Side-chain swaps in a nanobody against a plant dehydrogenase domain

The target was a lactate/malate dehydrogenase N-terminal domain-containing protein from the rosids, and the sequence used may represent just one domain of it. The binder was a nanobody of 123 residues.

Target sequence: MCSQEEETKSWKKLINIAVSGAAGMISNHLLFKLAAGEVFGPDQPIALKLLGSERSFQALEGVAMELEDSLFPLLREVSIGIDPYDVFQDVEWALLIGAKP

Starting nanobody: QVQLQESGGGLVQAGGSLRLSCAASERLSSFLLMGWFRQAPGREREFLAQINLRGDRTYYAESVKDRTTISRDNAKNTVYLEMNNLNADDTGIYFCAANKIWTVRPNEEFDYWGQGTQVTVSS

This is the structural model for those sequences.
């Protein structure tokens, strides 16, 4: 009984997280950890903004739909863009995945 | 700046068909989501259909899905709406819309809009 009141505290403010290279196999695993709250915490709502390309769009659609179907309570929105300026605008975090120095 | 231009409107007989086109000022492949809406006088704008970048995922409003087709031809830089078996309730201004962002949810707000083309269905 008492634990419910501690668990019902208000959510933190939504943060927007841009992810480049999001269609890759390693990125898929990271996206699910983000959605589950394993990176920013169990009370941190997130919106994922996935950067892809014309070539990767179909794969990224599939990942976005899988994320939506998993019904993560912290994941409030998943979107895809192919223009970096649209995807990275006004985000709190940018995760650059799969880029090689 | 993005410009969308609808064409193909006009007067159509009840029971007939419409075929609308929407031409974009930049490559159509820069739009991950394209859609069609309509607005009858005195009514709110109504979603009709949307189509993804590749054209392999479409979504239609339930009220029109049995007689409506959205398609896109990236080589011609054009998106299309075809609707059959028209009736008086189909009268209105038809708008093309586009986004450079795709989301899983249907009924997403659209960032870019055409000026609209009038379709009038007479009996």
């Amino acid at each position: 009984m008492c634990s419910q009141e501690e668990e019902t505290k208000s959510w933190k403010k939504l943060i927007n997280i841009a992810v480049s290279g999001a269609a890759g196999m390693i990125s898929n695993h990271l996206l699910f950890k983000l959605a589950a709250g394993e990176v920013f915490g169990p009370d941190q709502p997130i919106a994922l903004k996935l950067l892809g390309s014309e070539r990767s769009f179909q794969a990224l659609e599939g990942v976005a739909m899988e994320l939506e179907d998993s019904l993560f309570p912290l994941l409030r929105e998943v979107s895809i863009g192919i223009d970096p300026y649209d995807v990275f605008q006004d985000v709190e975090w940018a995760l650059l995945i799969g880029a090689k120095p | 700046q993005v410009q969308l231009q609808e064409s193909g409107g006009g007067l159509v007989q009840a029971g007939g068909s419409l075929r609308l086109s929407c031409a974009a000022s930049e490559r159509l492949s820069s739009f991950l989501l394209m859609g069609w809406f309509r607005q009858a006088p005195g009514r709110e704008r109504e979603f009709l259909a949307q189509i993804n970048l590749r054209g392999d995922r479409t979504y239609y409003a339930e009220s029109v899905k049995d007689r409506t087709t959205i398609s896109r031809d990236n080589a011609k830089n054009t998106v299309y709406l075809e609707m059959n078996n028209l009736n008086a309730d189909d009268t209105g201004i038809y708008f093309c819309a586009a986004n450079k962002i795709w989301t899983v949810r249907p009924n997403e707000e659209f960032d870019y809009w055409g000026q609209g083309t009038q379709v009038t269905v007479s009996s």

The site combined a helical face, carrying target E54, F57, Q58, E61, A64, M65 and E68, with a strand running from E77 to G81 and the nearby I82 and D86. It thus offered nonpolar surface interspersed with acidic side chains. Residues are numbered sequentially along each chain, not by an antibody scheme, and every swap refers to the binder.

In the starting design, binder R27, S29 and L32 of CDR1 reached target E54 and the patch around F57 and I80. CDR2 lay along the helical face. In CDR3, binder W102 spanned helix and strand, hydrogen bonding to target E61 and pairing its backbone with that of target I80. All structures and reported effects came from computer prediction, not from measurement. Each mutant was made from the running best and compared with it.

(1) The predicted affinity for N99A was essentially unaltered. This CDR3 position made no lasting contact with the target as either asparagine or alanine, which suggested that its amide group contributed little to the interface. The starting design remained the running best.

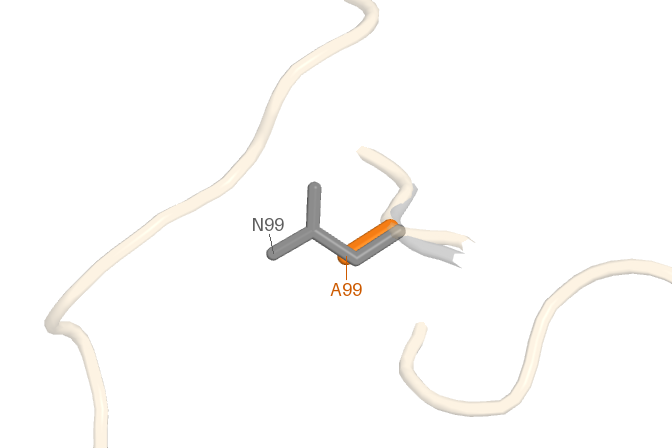
N99A, with no target residue near enough to draw; close-ups show the old side chain in gray, the new one in orange and any target residues in blue. Only one of the repeated predictions is pictured each time, with dashes for its possible hydrogen bonds; the discussion ignores those that don't recur across predictions.

(2) For T103F, the computed verdict was a large loss. Binder T103, in CDR3, had rested against S79 of the target strand, whereas the mutant could not be placed on the target with confidence. A phenyl ring may have been too bulky next to the backbone pairing made by binder W102. The swap was discarded.

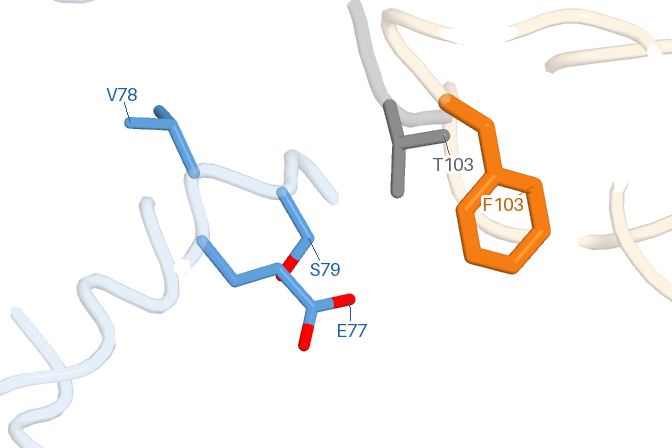
T103F laid onto the earlier design's pose, beside target E77, V78 and S79.

(3) With R27L, the modelled affinity was neither appreciably raised nor lowered. Leucine gave up the salt bridge between this CDR1 arginine and target E54 and found no stable partner. The hydrogen bond from binder S29 to target E54 also disappeared, as did the contact of binder N52 with target F57. The bonds to E54 therefore seemed dispensable, perhaps because water competes well for exposed polar groups. R27 was retained.

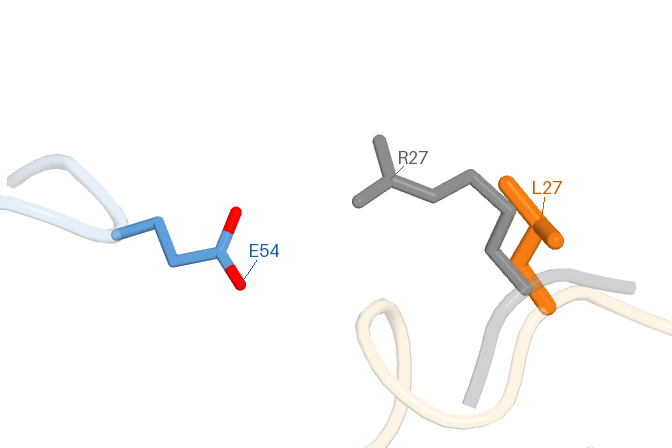
R27L beside target E54.

(4) Following L32Y/I101V, the binder was expected to bind far less tightly. Binder L32 had lain against target F57, I80, G81 and I82, and I101 in CDR3 had also covered target I80. No reliable pose emerged for the mutant. A larger, more polar ring and a shorter aliphatic side chain could each have spoiled the fit to this nonpolar patch, and neither swap was kept.

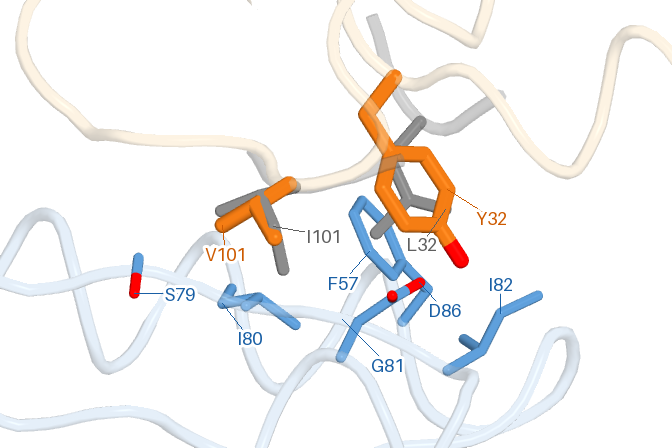
L32Y/I101V with target F57, S79, I80, G81, I82 and D86.

(5) The double swap S29Y/N52R brought a steep decline in predicted binding. Binder S29 had hydrogen bonded to target E54, while N52 in CDR2 had touched target F57 and hydrogen bonded to E61. The mutant's placement was too uncertain to yield contacts. Arginine might seem a natural partner for E61, but both new side chains were much larger than those they replaced, and either could have crowded the interface. Both were dropped.

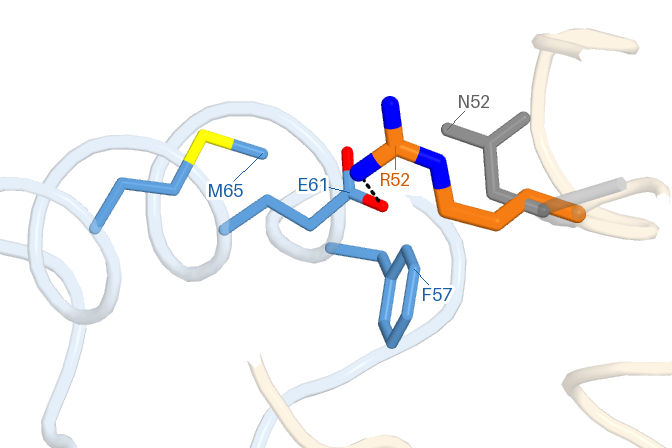
N52R with target F57, E61 and M65.

(6) The computed binding call for R54N was a gain. The CDR2 arginine had leaned on target Q58 and hydrogen bonded to it, whereas asparagine only grazed F57 and Q58. Elsewhere, binder V104 formed a backbone hydrogen bond with target V78, and binder T103 left target S79. Removing a long, flexible side chain may have let the loops settle more favorably, even at the price of a direct bond. This mutant became the running best.

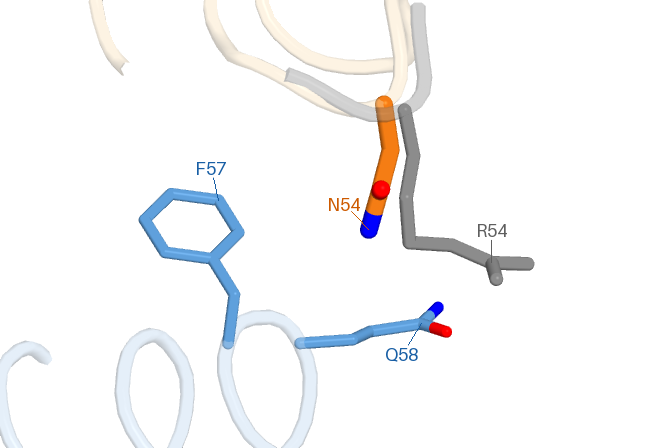
R54N beside target F57 and Q58.

(7) Predicted affinity was severely compromised by K100S. The CDR3 lysine had only brushed target I80, G81 and D86, yet the serine mutant had no dependable pose. Such light contacts did not explain so large an effect. Lysine may have supported the loop's shape or supplied useful positive charge near the acidic D86. K100 stayed.

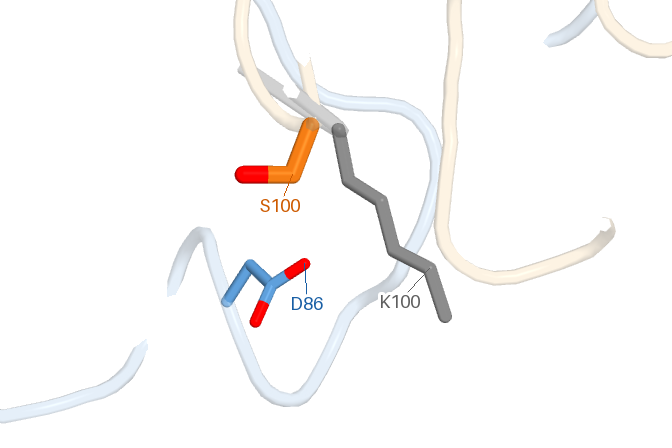
K100S near target D86.

(8) The modelled verdict on L53I was a large loss. Both isomers contacted target F57 from CDR2, but in the mutant binder W102 lost its hydrogen bond to target E61 and binder V104 left target M65, while binder T103 regained target S79. Isoleucine branches closer to the backbone than leucine, so a small change of shape against F57 may have altered the seating of CDR3. Leucine was retained.

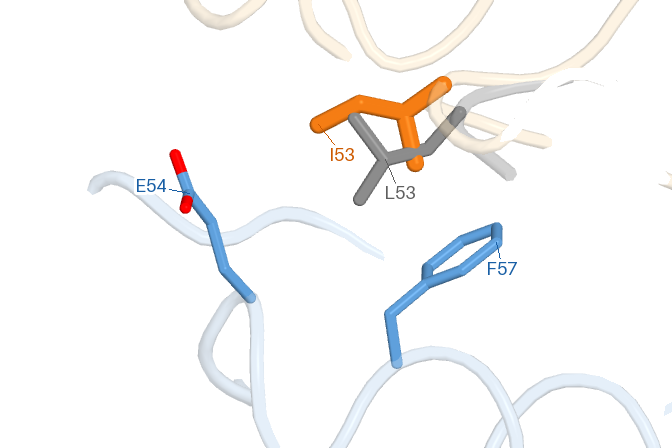
L53I with target E54 and F57.

(9) Relative to the running best, L53R/V104L lowered the computed affinity sharply. Binder R53 still touched target F57, and L104 still touched target M65 and E68, but position 104 lost both its packing and its backbone bond with target V78. Binder L32 also withdrew from target I80, N52 from target F57 and S29 from target E54. The disturbance reached across the interface and could not be assigned to one swap. Neither was carried forward.

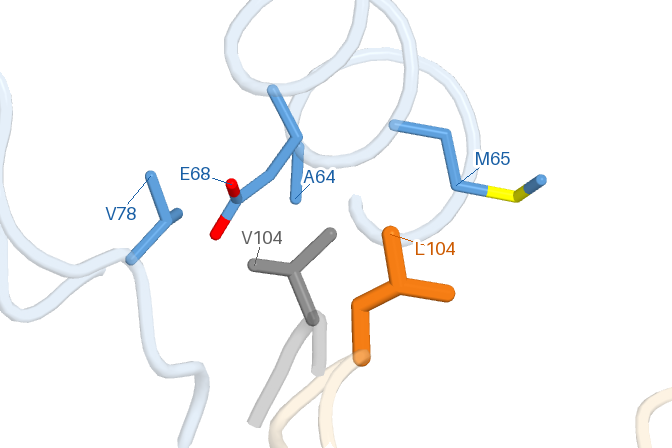
V104L with target A64, M65, E68 and V78.

(10) Following N99A/N107G, the binder was expected to bind more tightly. Neither CDR3 position held a steady target contact before or after. Binder W102 gained contact with target M65, while V104 lost both that residue and its backbone bond to target V78, and binder R105 lost a salt bridge with target E68. Because N99A alone had been neutral in the starting design, the benefit probably involved N107G, alone or in combination. Glycine permits backbone angles that other residues resist and may have eased the loop. Both swaps entered the running best.

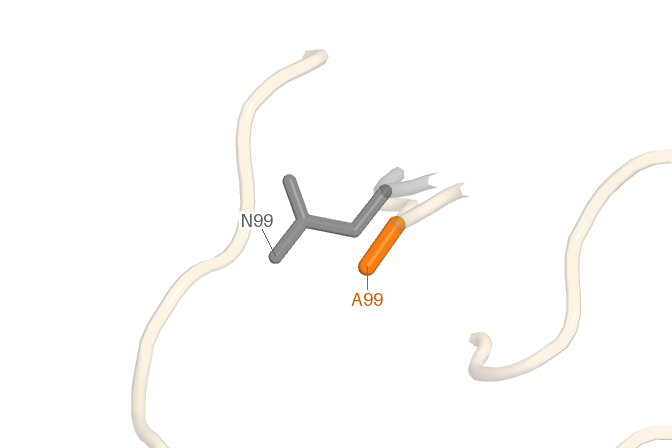
N99A, with no target residue close enough to be drawn.

(11) The swap P106I produced an improvement in predicted binding. Neither proline nor isoleucine engaged the target steadily, but the adjacent binder R105 formed a salt bridge with target E77. Removing the proline ring, which restricts the backbone, plausibly allowed CDR3 to turn that arginine toward the acidic residue on the strand. The running best now carried R54N/N99A/P106I/N107G.

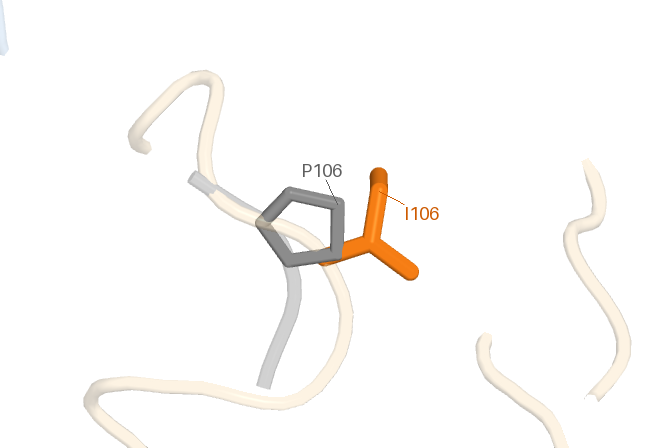
P106I, which has no target residue within drawing range.

(12) The computed call for L32Y/N54R was a heavy loss. Binder Y32 kept target F57 and reached E61 with a hydrogen bond, but abandoned I80, G81 and I82. Binder R54 only skimmed target E54 and Q58. Binder N52 and L53 both left target F57, with L53 moving to I82. The swaps were not separated here, although the recurrence of a large loss with L32Y suggested that tyrosine suited the nonpolar patch poorly. The running best stood.

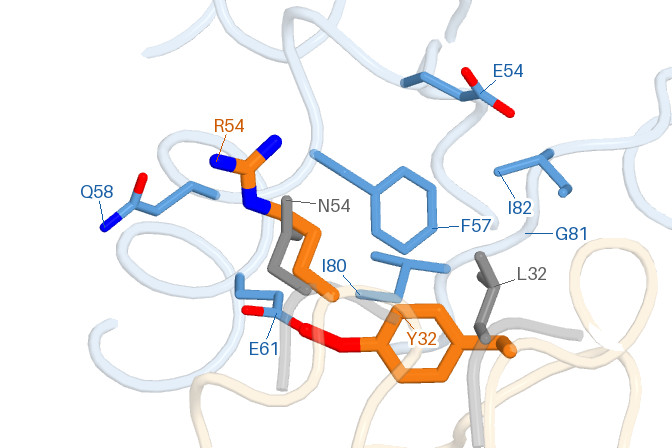
L32Y/N54R with target E54, F57, Q58, E61, I80, G81 and I82.

(13) Modelled affinity was about the same for E109N. Neither side chain at this CDR3 position made a persistent contact with the target. Removing a negative charge might be expected to help against an acidic site, but this one was probably too far from the interface to matter. The swap was not adopted.

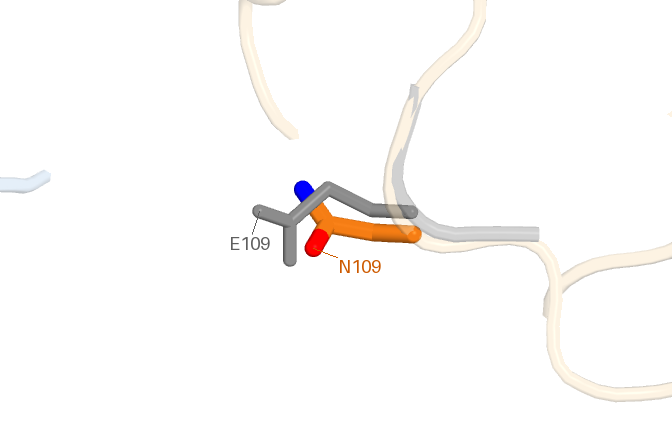
E109N, with no target residue nearby to draw.

(14) For N54R alone, the predicted verdict was a loss. Restoring arginine replaced the glancing contacts of asparagine with packing and a hydrogen bond to target Q58, and binder I101 gained contact with target D86. Even so, the result agreed with mutant 6 in favoring asparagine, showing that added contacts need not improve a design. The decline was milder than in mutant 12, which implied that L32Y had added to the damage there. N54 was kept.

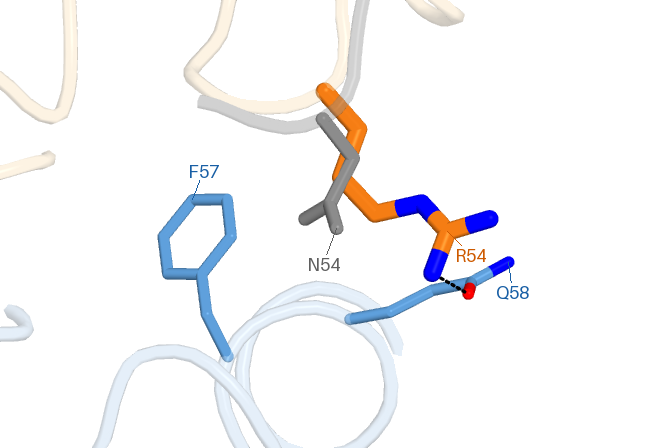
N54R beside target F57 and Q58.

(15) With S29T/D56N, the computed affinity was neither notably raised nor lowered. Threonine preserved the hydrogen bond to target E54 and added some packing against it. In CDR2, asparagine removed the negative charge that binder D56 had held near target E61, but also lost the hydrogen bond to target Q58. These effects may have cancelled, or each may have been small. The running best was unchanged.

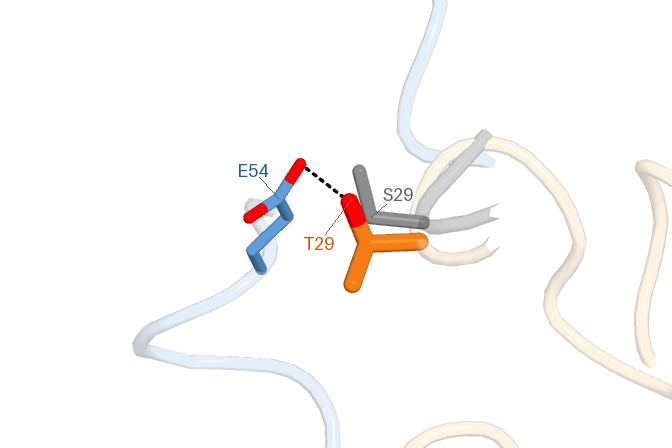
S29T beside target E54.

(16) Following L53R/Y59S, the binder was expected to bind much less tightly. Binder R53 maintained contact with target E54 and F57 and added a salt bridge to E54, while serine removed the faint contact of binder Y59 with target M65. As in mutant 9, binder L32 left target I80, N52 left target F57 and S29 lost its bond to target E54. The shared pattern cast suspicion on L53R, though that swap was never tested alone. Both swaps were set aside.

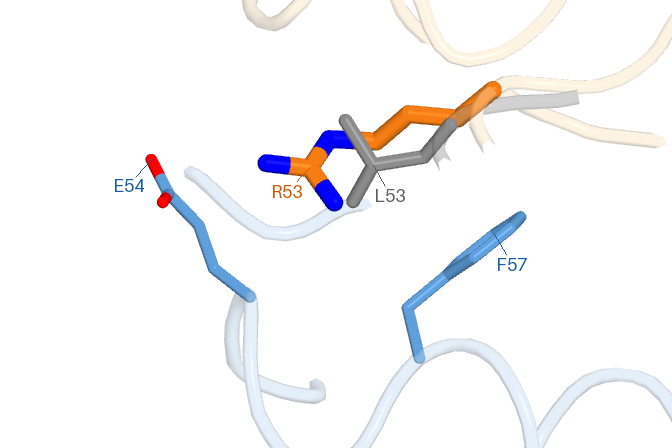
L53R with target E54 and F57.

(17) The pair S29I/R105Y caused a large decline in modelled binding. Isoleucine could not make the hydrogen bond to target E54, and tyrosine exchanged the salt bridge with target E77 for packing against E68. The whole pose shifted, pulling binder L32 off target F57, I80 and G81 and bringing binder F31 and L53 onto target I82. Each swap had removed a polar interaction with a glutamate, so either could have contributed. Neither was retained.

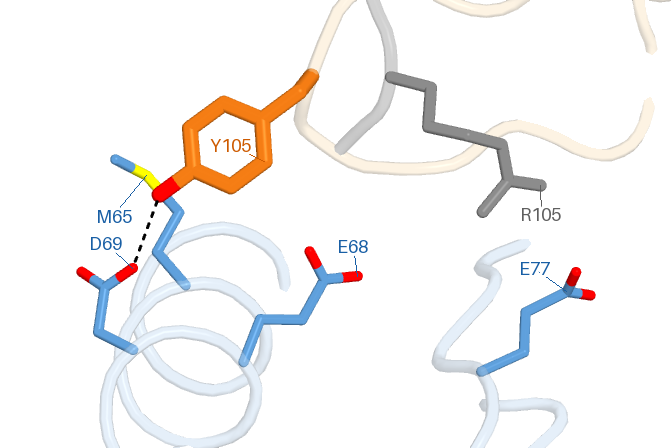
R105Y with target M65, E68, D69 and E77.

(18) The predicted binding call for R57K was no appreciable change. Lysine lay against target E61 and M65 as the CDR2 arginine had, but did not form the salt bridge with E61. A long side chain with a positive tip appeared sufficient here. R57 remained in the running best.

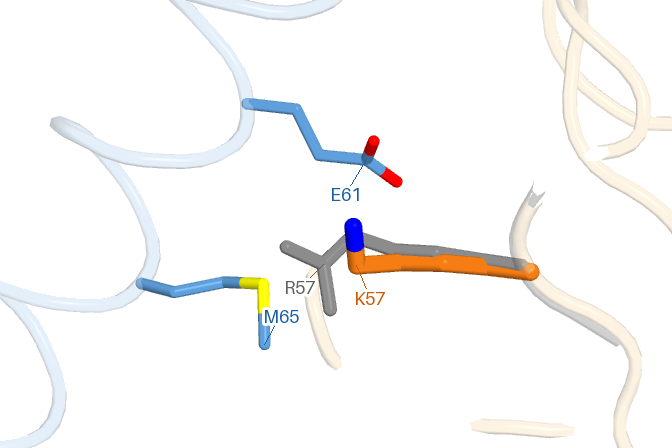
R57K with target E61 and M65.

The best design overall was mutant 11, which differed from the start by R54N/N99A/P106I/N107G. Its predicted binding was far better than that of the starting nanobody, and its interface was modelled with confidence.

Final nanobody: QVQLQESGGGLVQAGGSLRLSCAASERLSSFLLMGWFRQAPGREREFLAQINLNGDRTYYAESVKDRTTISRDNAKNTVYLEMNNLNADDTGIYFCAAAKIWTVRIGEEFDYWGQGTQVTVSS

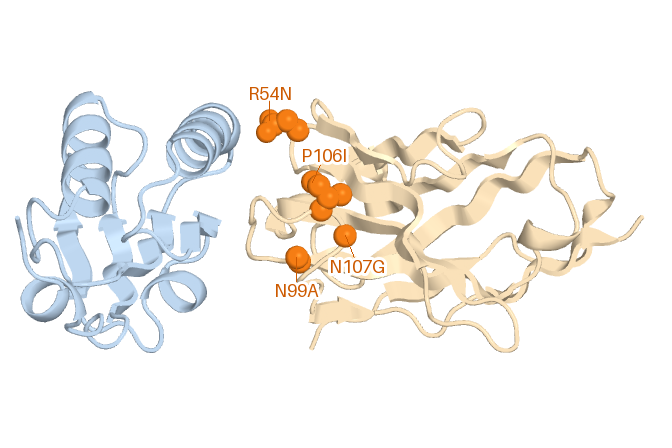
The final complex, with the target in pale blue, the binder in pale orange and the side chains that differ from the start as orange spheres.

The predictions favored a binder that covered the nonpolar surface around target F57 and I80 with closely fitting side chains. Binder L32 and L53 served this role, and at position 53 even isoleucine was a poor substitute. Binder W102 was never varied, but it lay at the center, contacting target F57, E61, A64, M65 and I80 and pairing with the strand backbone.

Around this core, the favored design met the target's glutamates with polar or basic partners: binder N52 and a long, positive residue at 57 for E61, R105 for E77, and a small hydroxyl side chain at 29 for E54, although bonds to E54 could be spared. The predictions also preferred lysine to serine at binder position 100 and asparagine to arginine at 54. Isoleucine at 106 and the pairing of A99 with G107 probably helped by shaping CDR3, since none made a steady contact with the target.

The changes to avoid, on these predictions, were phenylalanine at binder position 103 and, with less certainty because they came in paired swaps, tyrosine at 32 and arginine at 52 or 53. A new hydrogen bond or salt bridge did not rescue the mutants in which the fit to the nonpolar core was disturbed.